Designing a minibinder for an archaeal bis(5'-nucleosyl)-tetraphosphatase

The starting design is an 87-residue minibinder that lies along a strand of its target, an archaeal bis(5'-nucleosyl)-tetraphosphatase (asymmetrical).

Target sequence: MEEERSAGAIVFYRAEKILFLILHYSKGHWDFPKGHVEKGETDIAAMLRELKEETGIEDAKIVPKFRETINYFFTENGRKIKKQVVFFLVESGTNNVKLSHEHTDYAWLPYAEAMKKVTFNNARDVLKKAYEFLKQSSLSAFDCKHQ

Starting binder sequence: QSYYNYYGNYDYYVFSWSDLLEFLEDKEDEISDEEIEEFIDSYAEGEGTYYLQKEDLGDQIRFDTKQELIDFLKKELEEERERRANQ

In silico complex, binder last:
């Protein structure tokens, strides 16, 4: 079975609420930033390179211990292909976005709106995991709830 | 030890409907549950959520178990065969 690998990012920005970055692809769907892992490149290096290329974001902090993989299975010219996309959870230090030509729009959305915006159910399920992970990782014991 | 949730075996499996149909159309006889399961298992092992994408930008049908996907595929294949027999 032939294998292809991509790396992508569930990108968030902290404003009054946590906002998630969703891109509109020229093919007509809304999804996370992602791109192919090149030979000799780590998953994280590929994700950071693709994030910069697609959105211009360079001020990115990876949330540790989050990794979710989507596996796509299809046949091309009689050959079985498995495509994996590994997603990391990434905090952006900026909300400025400079789109590549492969994307026609973007949105920074709070969780509920981002869940409605993404086109595919697999993306919704992964976004839910990311949001739950952020809530679980929050140090609520010394957080703003005392305000 | 290490945080176990970070290294779980849970995955997301997205299948192309057109590719499934192409495989299953080479089977001119009625296809069994075992044959469909063998096909799915040749691509995906372990626990996970399954999705069937019928069209490039269409909705994905979500299945929580492999058996739910198998049951759906059997129904769709029977309907497709009936459609073709009526033409």
């Amino acid at each position: 079975m032939e294998e292809e690998r991509s790396a992508g990012a569930i990108v968030f920005y902290r404003a009054e609420k946590i906002l998630f970055l969703i891109l509109h692809y020229s093919k007509g769907h809304w999804d996370f930033p992602k791109g192919h892992v090149e030979k000799g490149e780590t998953d994280i290096a590929a994700m950071l390179r693709e994030l910069k290329e697609e959105t211009g974001i360079e001020d990115a902090k990876i949330v540790p211990k989050f990794r979710e993989t989507i596996n796509y299975f299809f046949t091309e010219n009689g050959r079985k292909i498995k495509k994996q996309v590994v997603f990391f959870l990434v905090e952006s230090g900026t909300n400025n976005v400079k789109l590549s030509h492969e994307h026609t729009d973007y949105a920074w959305l709070p969780y509920a709106e981002a869940m409605k915006k993404v086109t595919f159910n697999n993306a919704r399920d992964v976004l839910k995991k990311a949001y739950e992970f952020l809530k679980q990782s929050s140090l609520s014991a010394f957080d703003c709830k005392h305000q | 030890q290490s945080y176990y949730n970070y290294y779980g075996n849970y995955d997301y499996y997205v299948f192309s409907w057109s590719d499934l149909l192409e495989f299953l159309e080479d089977k001119e006889d009625e296809i069994s549950d075992e044959e469909i399961e063998e096909f799915i298992d040749s691509y995906a092992e372990g626990e996970g959520t399954y999705y069937l994408q019928k069209e490039d930008l269409g909705d994905q049908i979500r299945f929580d178990t492999k058996q739910e996907l198998i049951d759906f595929l059997k129904k769709e294949l029977e309907e497709e065969r009936e459609r073709r027999a009526n033409q």

The binder's first strand pairs with the target's, its Tyr12 and Val14 forming backbone hydrogen bonds to target Asn71 and Phe73. Binder Tyr13, Phe15 and Tyr43 gather around that Phe73. Nearby, binder Tyr51, Gln60 and Arg62 meet a target helix carrying Asn121, Asn122 and Asp125. All structures and outcomes here are computed, and none has been tested by experiment.

1. What does Y43W do in the binder's third helix? Predicted affinity stays about level. Tyr43 rests on target Met1 and Phe73, while the larger tryptophan keeps Phe73 and trades Met1 for Lys80, Ile81 and Lys82. The wider reach brings no clear benefit, and the starting design stays in place.

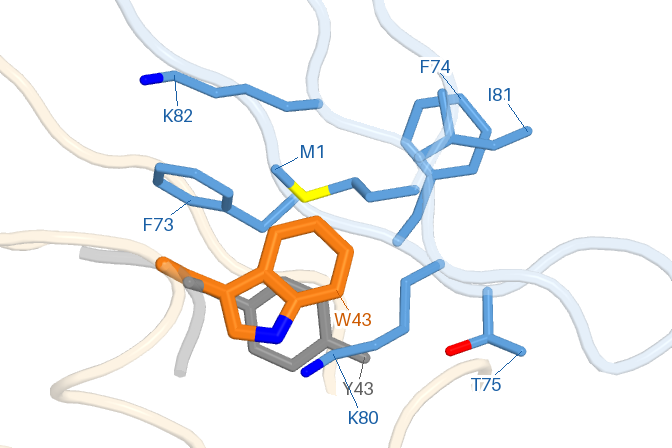
Y43W near target Met1, Phe73 and Lys80 to Lys82, with the old side chain gray, the new one orange and target residues blue. These views use one predicted model apiece and draw its polar contacts as dashes; the description keeps to bonds found in a majority of the models.

2. How does Q60S fare in a binder loop? Predicted affinity falls sharply. Gln60 lies against target Phe120 and Asn122, hydrogen bonding to Asn122 through its side chain and to Asn121 through its backbone. The variant has no reliable pose to inspect, but serine is probably too short to maintain this network.

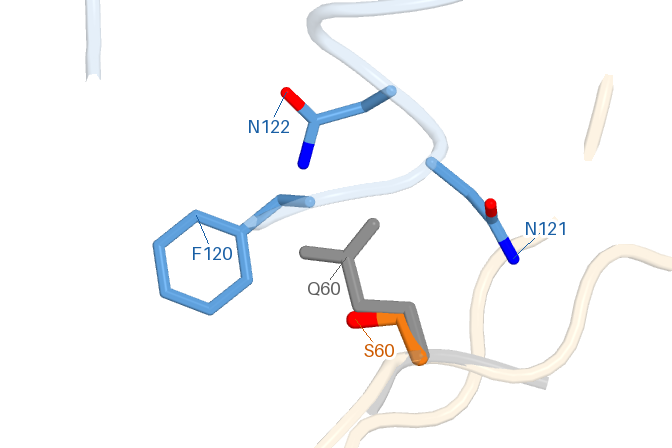
Q60S overlaid on the earlier pose, beside target Phe120, Asn121 and Asn122.

3. What follows from making F15K and Y51H together? The result is a large fall in predicted affinity, with no dependable placement of the binder. Phe15, in the first strand, had touched target Phe73, and Tyr51, in the second, had lain on Asn121 and Asn122 and hydrogen bonded to Asp125. A charge beside an aromatic ring or a shorter reach toward Asp125 could each be costly, and this variant cannot separate them.

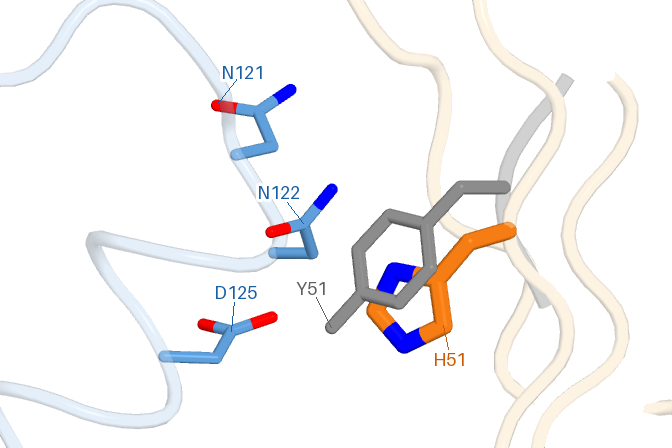
Y51H overlaid on the earlier pose, beside target Asn121, Asn122 and Asp125.

4. What happens with Q60Y? Predicted affinity falls steeply, and the binder's position becomes uncertain. A tyrosine ring might seem a good partner for target Phe120, but it lacks the amide with which glutamine can both donate and accept hydrogen bonds at Asn122. With large and small replacements both faring badly, a specific polar fit seems to matter.

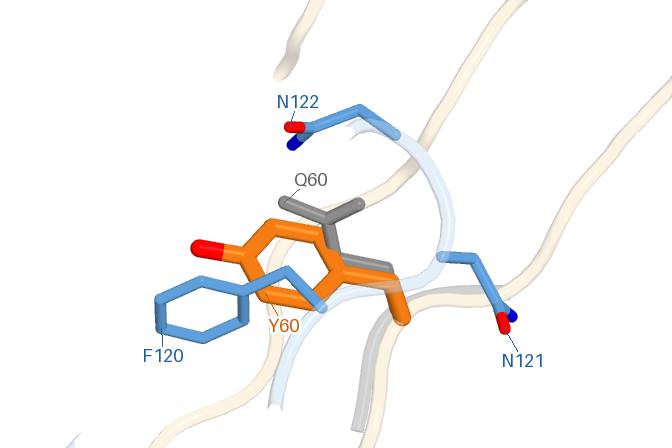
Y60 from the Q60Y edit, overlaid on the earlier pose near target Phe120, Asn121 and Asn122.

5. What is the effect of Y43H? Predicted affinity falls a long way, and no trustworthy pose emerges. Histidine is smaller and more polar than the tyrosine that covers target Met1 and Phe73. Since tryptophan is tolerated, the position appears to need a broad, mostly nonpolar ring.

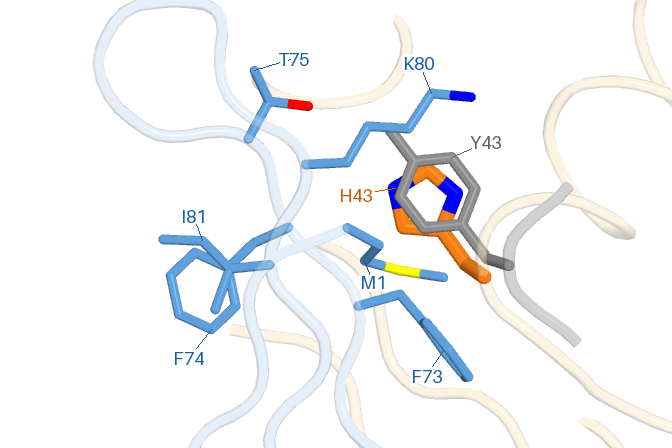
Y43H overlaid on the earlier pose, near target Met1, Phe73, Lys80 and Ile81.

6. Does Y3R, in the binder's first helix, change anything? Predicted affinity barely moves. Neither tyrosine nor arginine keeps a lasting contact with the target, so the added charge apparently finds no partner. The edit is not kept.

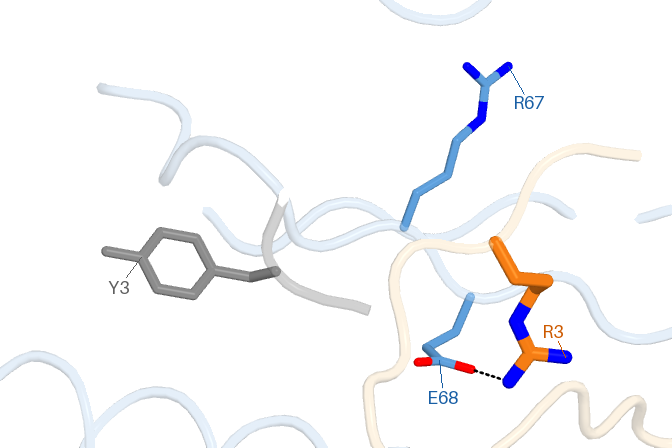
Y3R near target Arg67 and Glu68, with the old binder overlaid on the new pose.

7. How does the first strand respond to V14F? Predicted affinity falls heavily. Val14 pairs its backbone with target Asn71 and Phe73 and sets its side chain against Tyr72 and Asn122. The variant cannot be placed with confidence, though a likely explanation is that a phenyl ring crowds a space suited to valine.

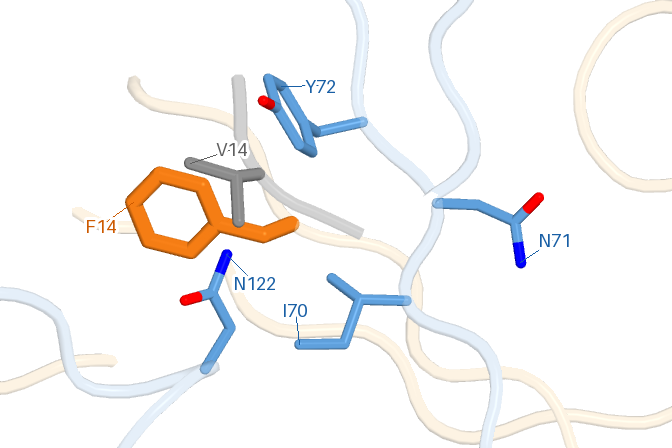
V14F among target Ile70, Asn71, Tyr72 and Asn122.

8. What comes of Y51K? There is a steep fall in predicted affinity, without a credible pose. Lysine could in principle form a salt bridge with target Asp125, but its flexible chain offers no flat face to Asn121 and Asn122. Tyrosine's combination of ring and hydroxyl seems to be worth more than a complementary charge.

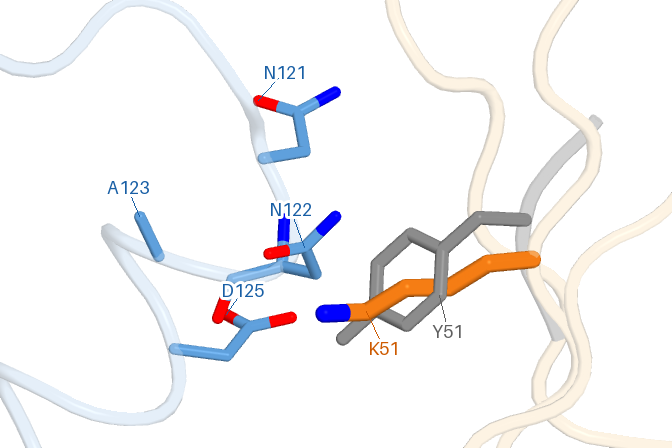
Y51K overlaid on the earlier pose, beside target Asn121, Asn122, Ala123 and Asp125.

9. How do D11E and Y43W perform as a pair? Predicted affinity rises, and this variant becomes the best design so far. Asp11, in the first strand, only grazes target Thr69 and Asn71, whereas glutamate, one carbon longer, rests on Thr69 and hydrogen bonds to Asn71. Trp43 keeps Met1 and Phe73 and adds Lys80 to Lys82, while binder Asp19 loses its packing against Thr75. Because Y43W alone was neutral, the gain probably involves Glu11, by itself or together with the tryptophan. Both edits are carried forward.

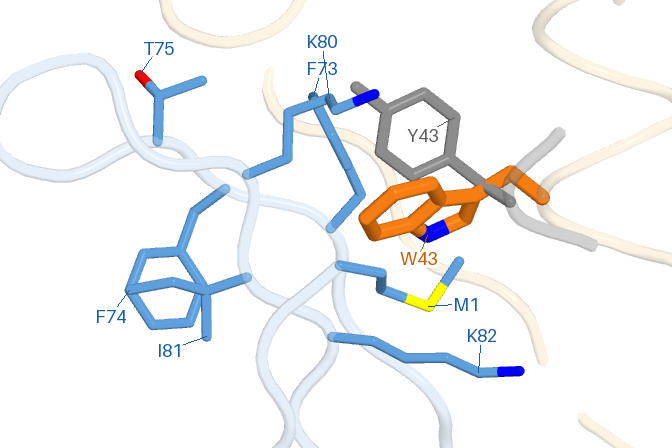
Y43W with target Met1, Phe73 to Thr75 and Lys80 to Lys82.

10. Where do W43Q and Q60N take this design? Predicted affinity falls far below that of the best design so far, and the pose is unresolved. Glutamine removes the ring covering target Met1, Phe73 and Lys80 to Lys82. Asparagine keeps an amide at position 60 but has less reach toward Asn122. Either change could be responsible.

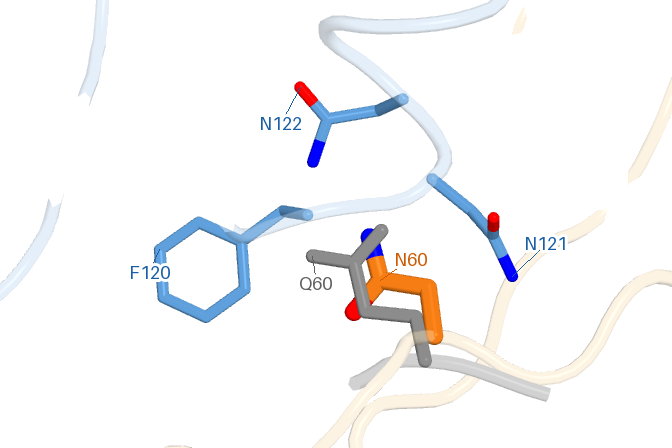
Q60N overlaid on the earlier pose, beside target Phe120, Asn121 and Asn122.

11. What about Y7L with Q60M? Predicted affinity falls sharply, leaving no convincing pose. Tyr7, near the binder's N-terminus, had leaned on target Lys65 and Arg67, and leucine offers less surface. Methionine is roughly glutamine's size but lacks the amide that bonds to Asn122. That fits the other results at position 60, although the two edits cannot be judged separately.

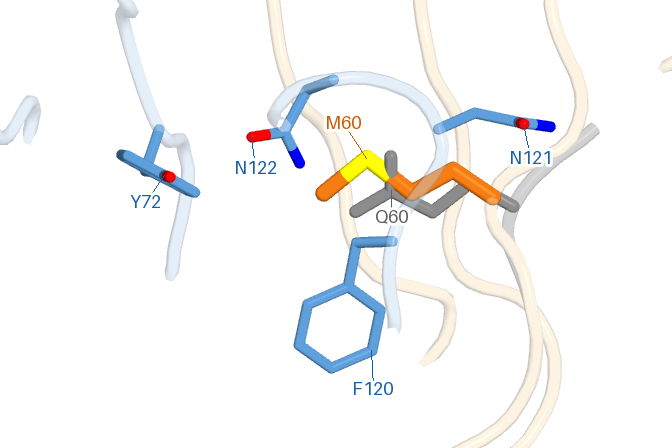
Q60M overlaid on the earlier pose, near target Tyr72, Phe120, Asn121 and Asn122.

12. How does Q60Y behave with Glu11 and Trp43 present? Once again predicted affinity falls by a wide margin. The binder adopts a different pose, with Tyr60 against target His29, Thr119 and Phe120 and none of glutamine's hydrogen bonds to Asn121 and Asn122. The new packing apparently cannot replace those bonds.

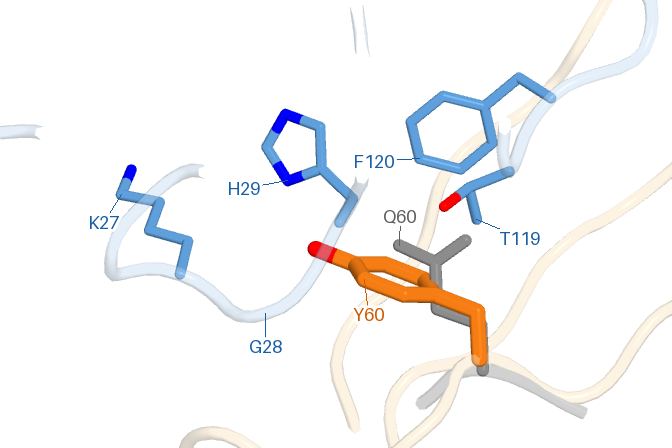
Q60Y near target Lys27, His29, Thr119 and Phe120, with the old binder overlaid on the new pose.

13. What does D19A do in the binder's second helix? Predicted affinity rises, making this the best design so far. Both side chains touch target Phe73 and Phe74, but alanine does so without holding a carboxylate against nonpolar rings. Its small size may also let the strands close up, as binder Ser16 gains a backbone hydrogen bond with Phe73 and contact with Phe74. Binder Tyr12 now reaches Asp125, while Gln53 leaves Phe120 and Leu57 leaves Gly28. Ala19 is retained.

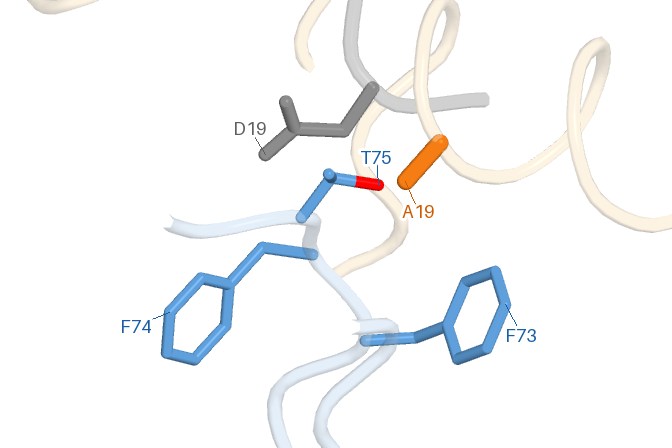
D19A beside target Phe73, Phe74 and Thr75.

14. What is the outcome of V14W? Predicted affinity falls markedly. Tryptophan keeps the backbone bonds to target Asn71 and Phe73 and touches Tyr72, Phe73 and Phe74, but loses Asn122. Binder Tyr51, Gln53 and Gln60 pick up contacts, yet Glu11 leaves Thr69, and Tyr12 loses both its backbone bond to Thr69 and its contact with Asp125. The bulky ring seems to loosen one end of the strand pairing.

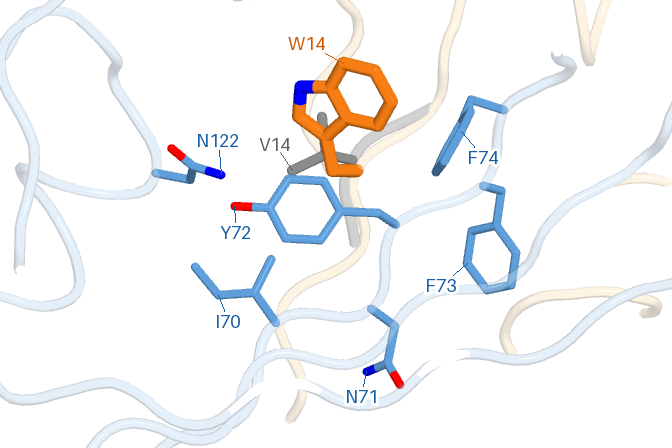
V14W alongside target Ile70 to Phe74 and Asn122.

15. And F15L, at the next position in the strand? Predicted affinity rises substantially, and the variant takes over as the best design so far. Leucine touches target Phe73 just as phenylalanine does, so the contacts do not explain the gain. Perhaps a smaller nonpolar side chain fits more easily among the binder residues surrounding that ring.

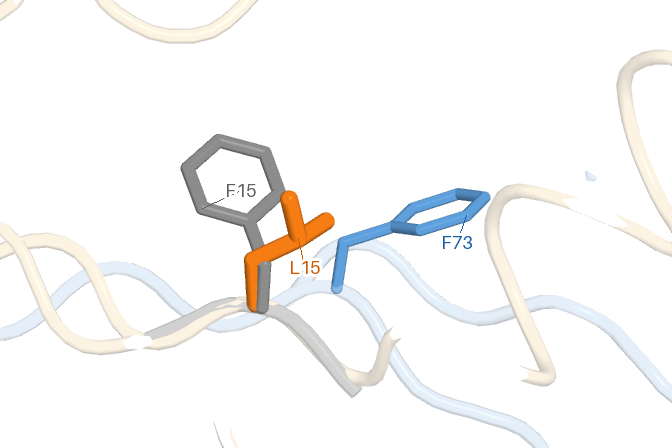
F15L next to target Phe73.

16. How does V14F fare beside Leu15? A large fall in predicted affinity follows. Phe14 preserves the backbone bonds to target Asn71 and Phe73 and the contact with Tyr72, but gives up Asn122. Binder Trp43 also loses Lys82, and Gln60 loses a hydrogen bond to the backbone of Asn121. As with tryptophan, extra bulk here appears to disturb other parts of the interface.

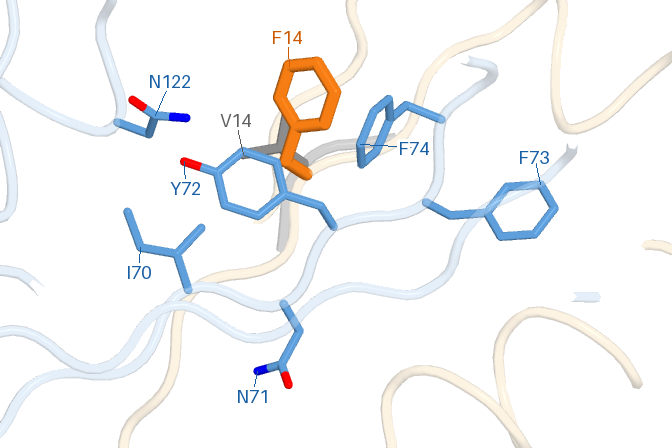
V14F alongside target Ile70 to Phe74 and Asn122.

The best design overall is variant 15, which carries D11E, F15L, D19A and Y43W. Its interface is modelled with confidence, and its predicted affinity is far above that of the start.

Final binder sequence: QSYYNYYGNYEYYVLSWSALLEFLEDKEDEISDEEIEEFIDSWAEGEGTYYLQKEDLGDQIRFDTKQELIDFLKKELEEERERRANQ

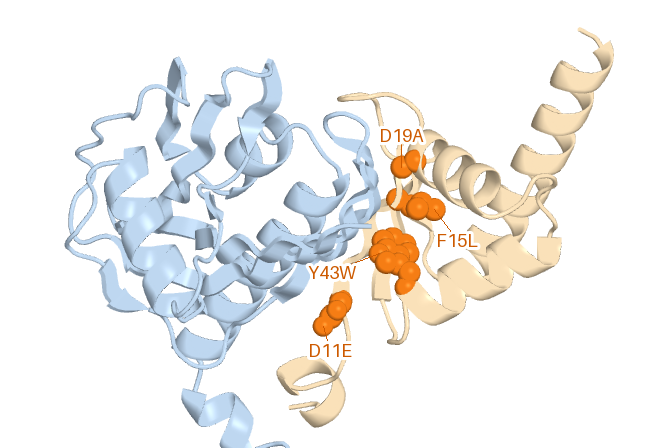
The whole final complex, with the target pale blue, the binder pale orange and side chains that differ from the start shown as orange spheres.

Against this target, the predictions favor a binder strand whose backbone, at positions 12, 14 and 16, pairs with target Thr69, Asn71 and Phe73. Position 14 suits a compact valine against Tyr72 and Asn122. Glutamate at 11 reaches Asn71, though it was tried only alongside Trp43.

Around target Phe73, they favor nonpolar side chains of the appropriate size: leucine at 15, alanine at 19 and tyrosine or tryptophan at 43. Binder Phe23 and Phe39 also touch that ring in the final model, and Glu22 and Asp26 form salt bridges with target Lys80, but these positions were never varied.

At the target helix, the predictions favor glutamine at 60 for its hydrogen bonds around Asn121 and Asn122, and tyrosine at 51 to cover those residues and bond to Asp125, which also pairs with binder Arg62. The changes to avoid are large rings at 14, histidine at 43, lysine at 51 and the loss of glutamine at 60.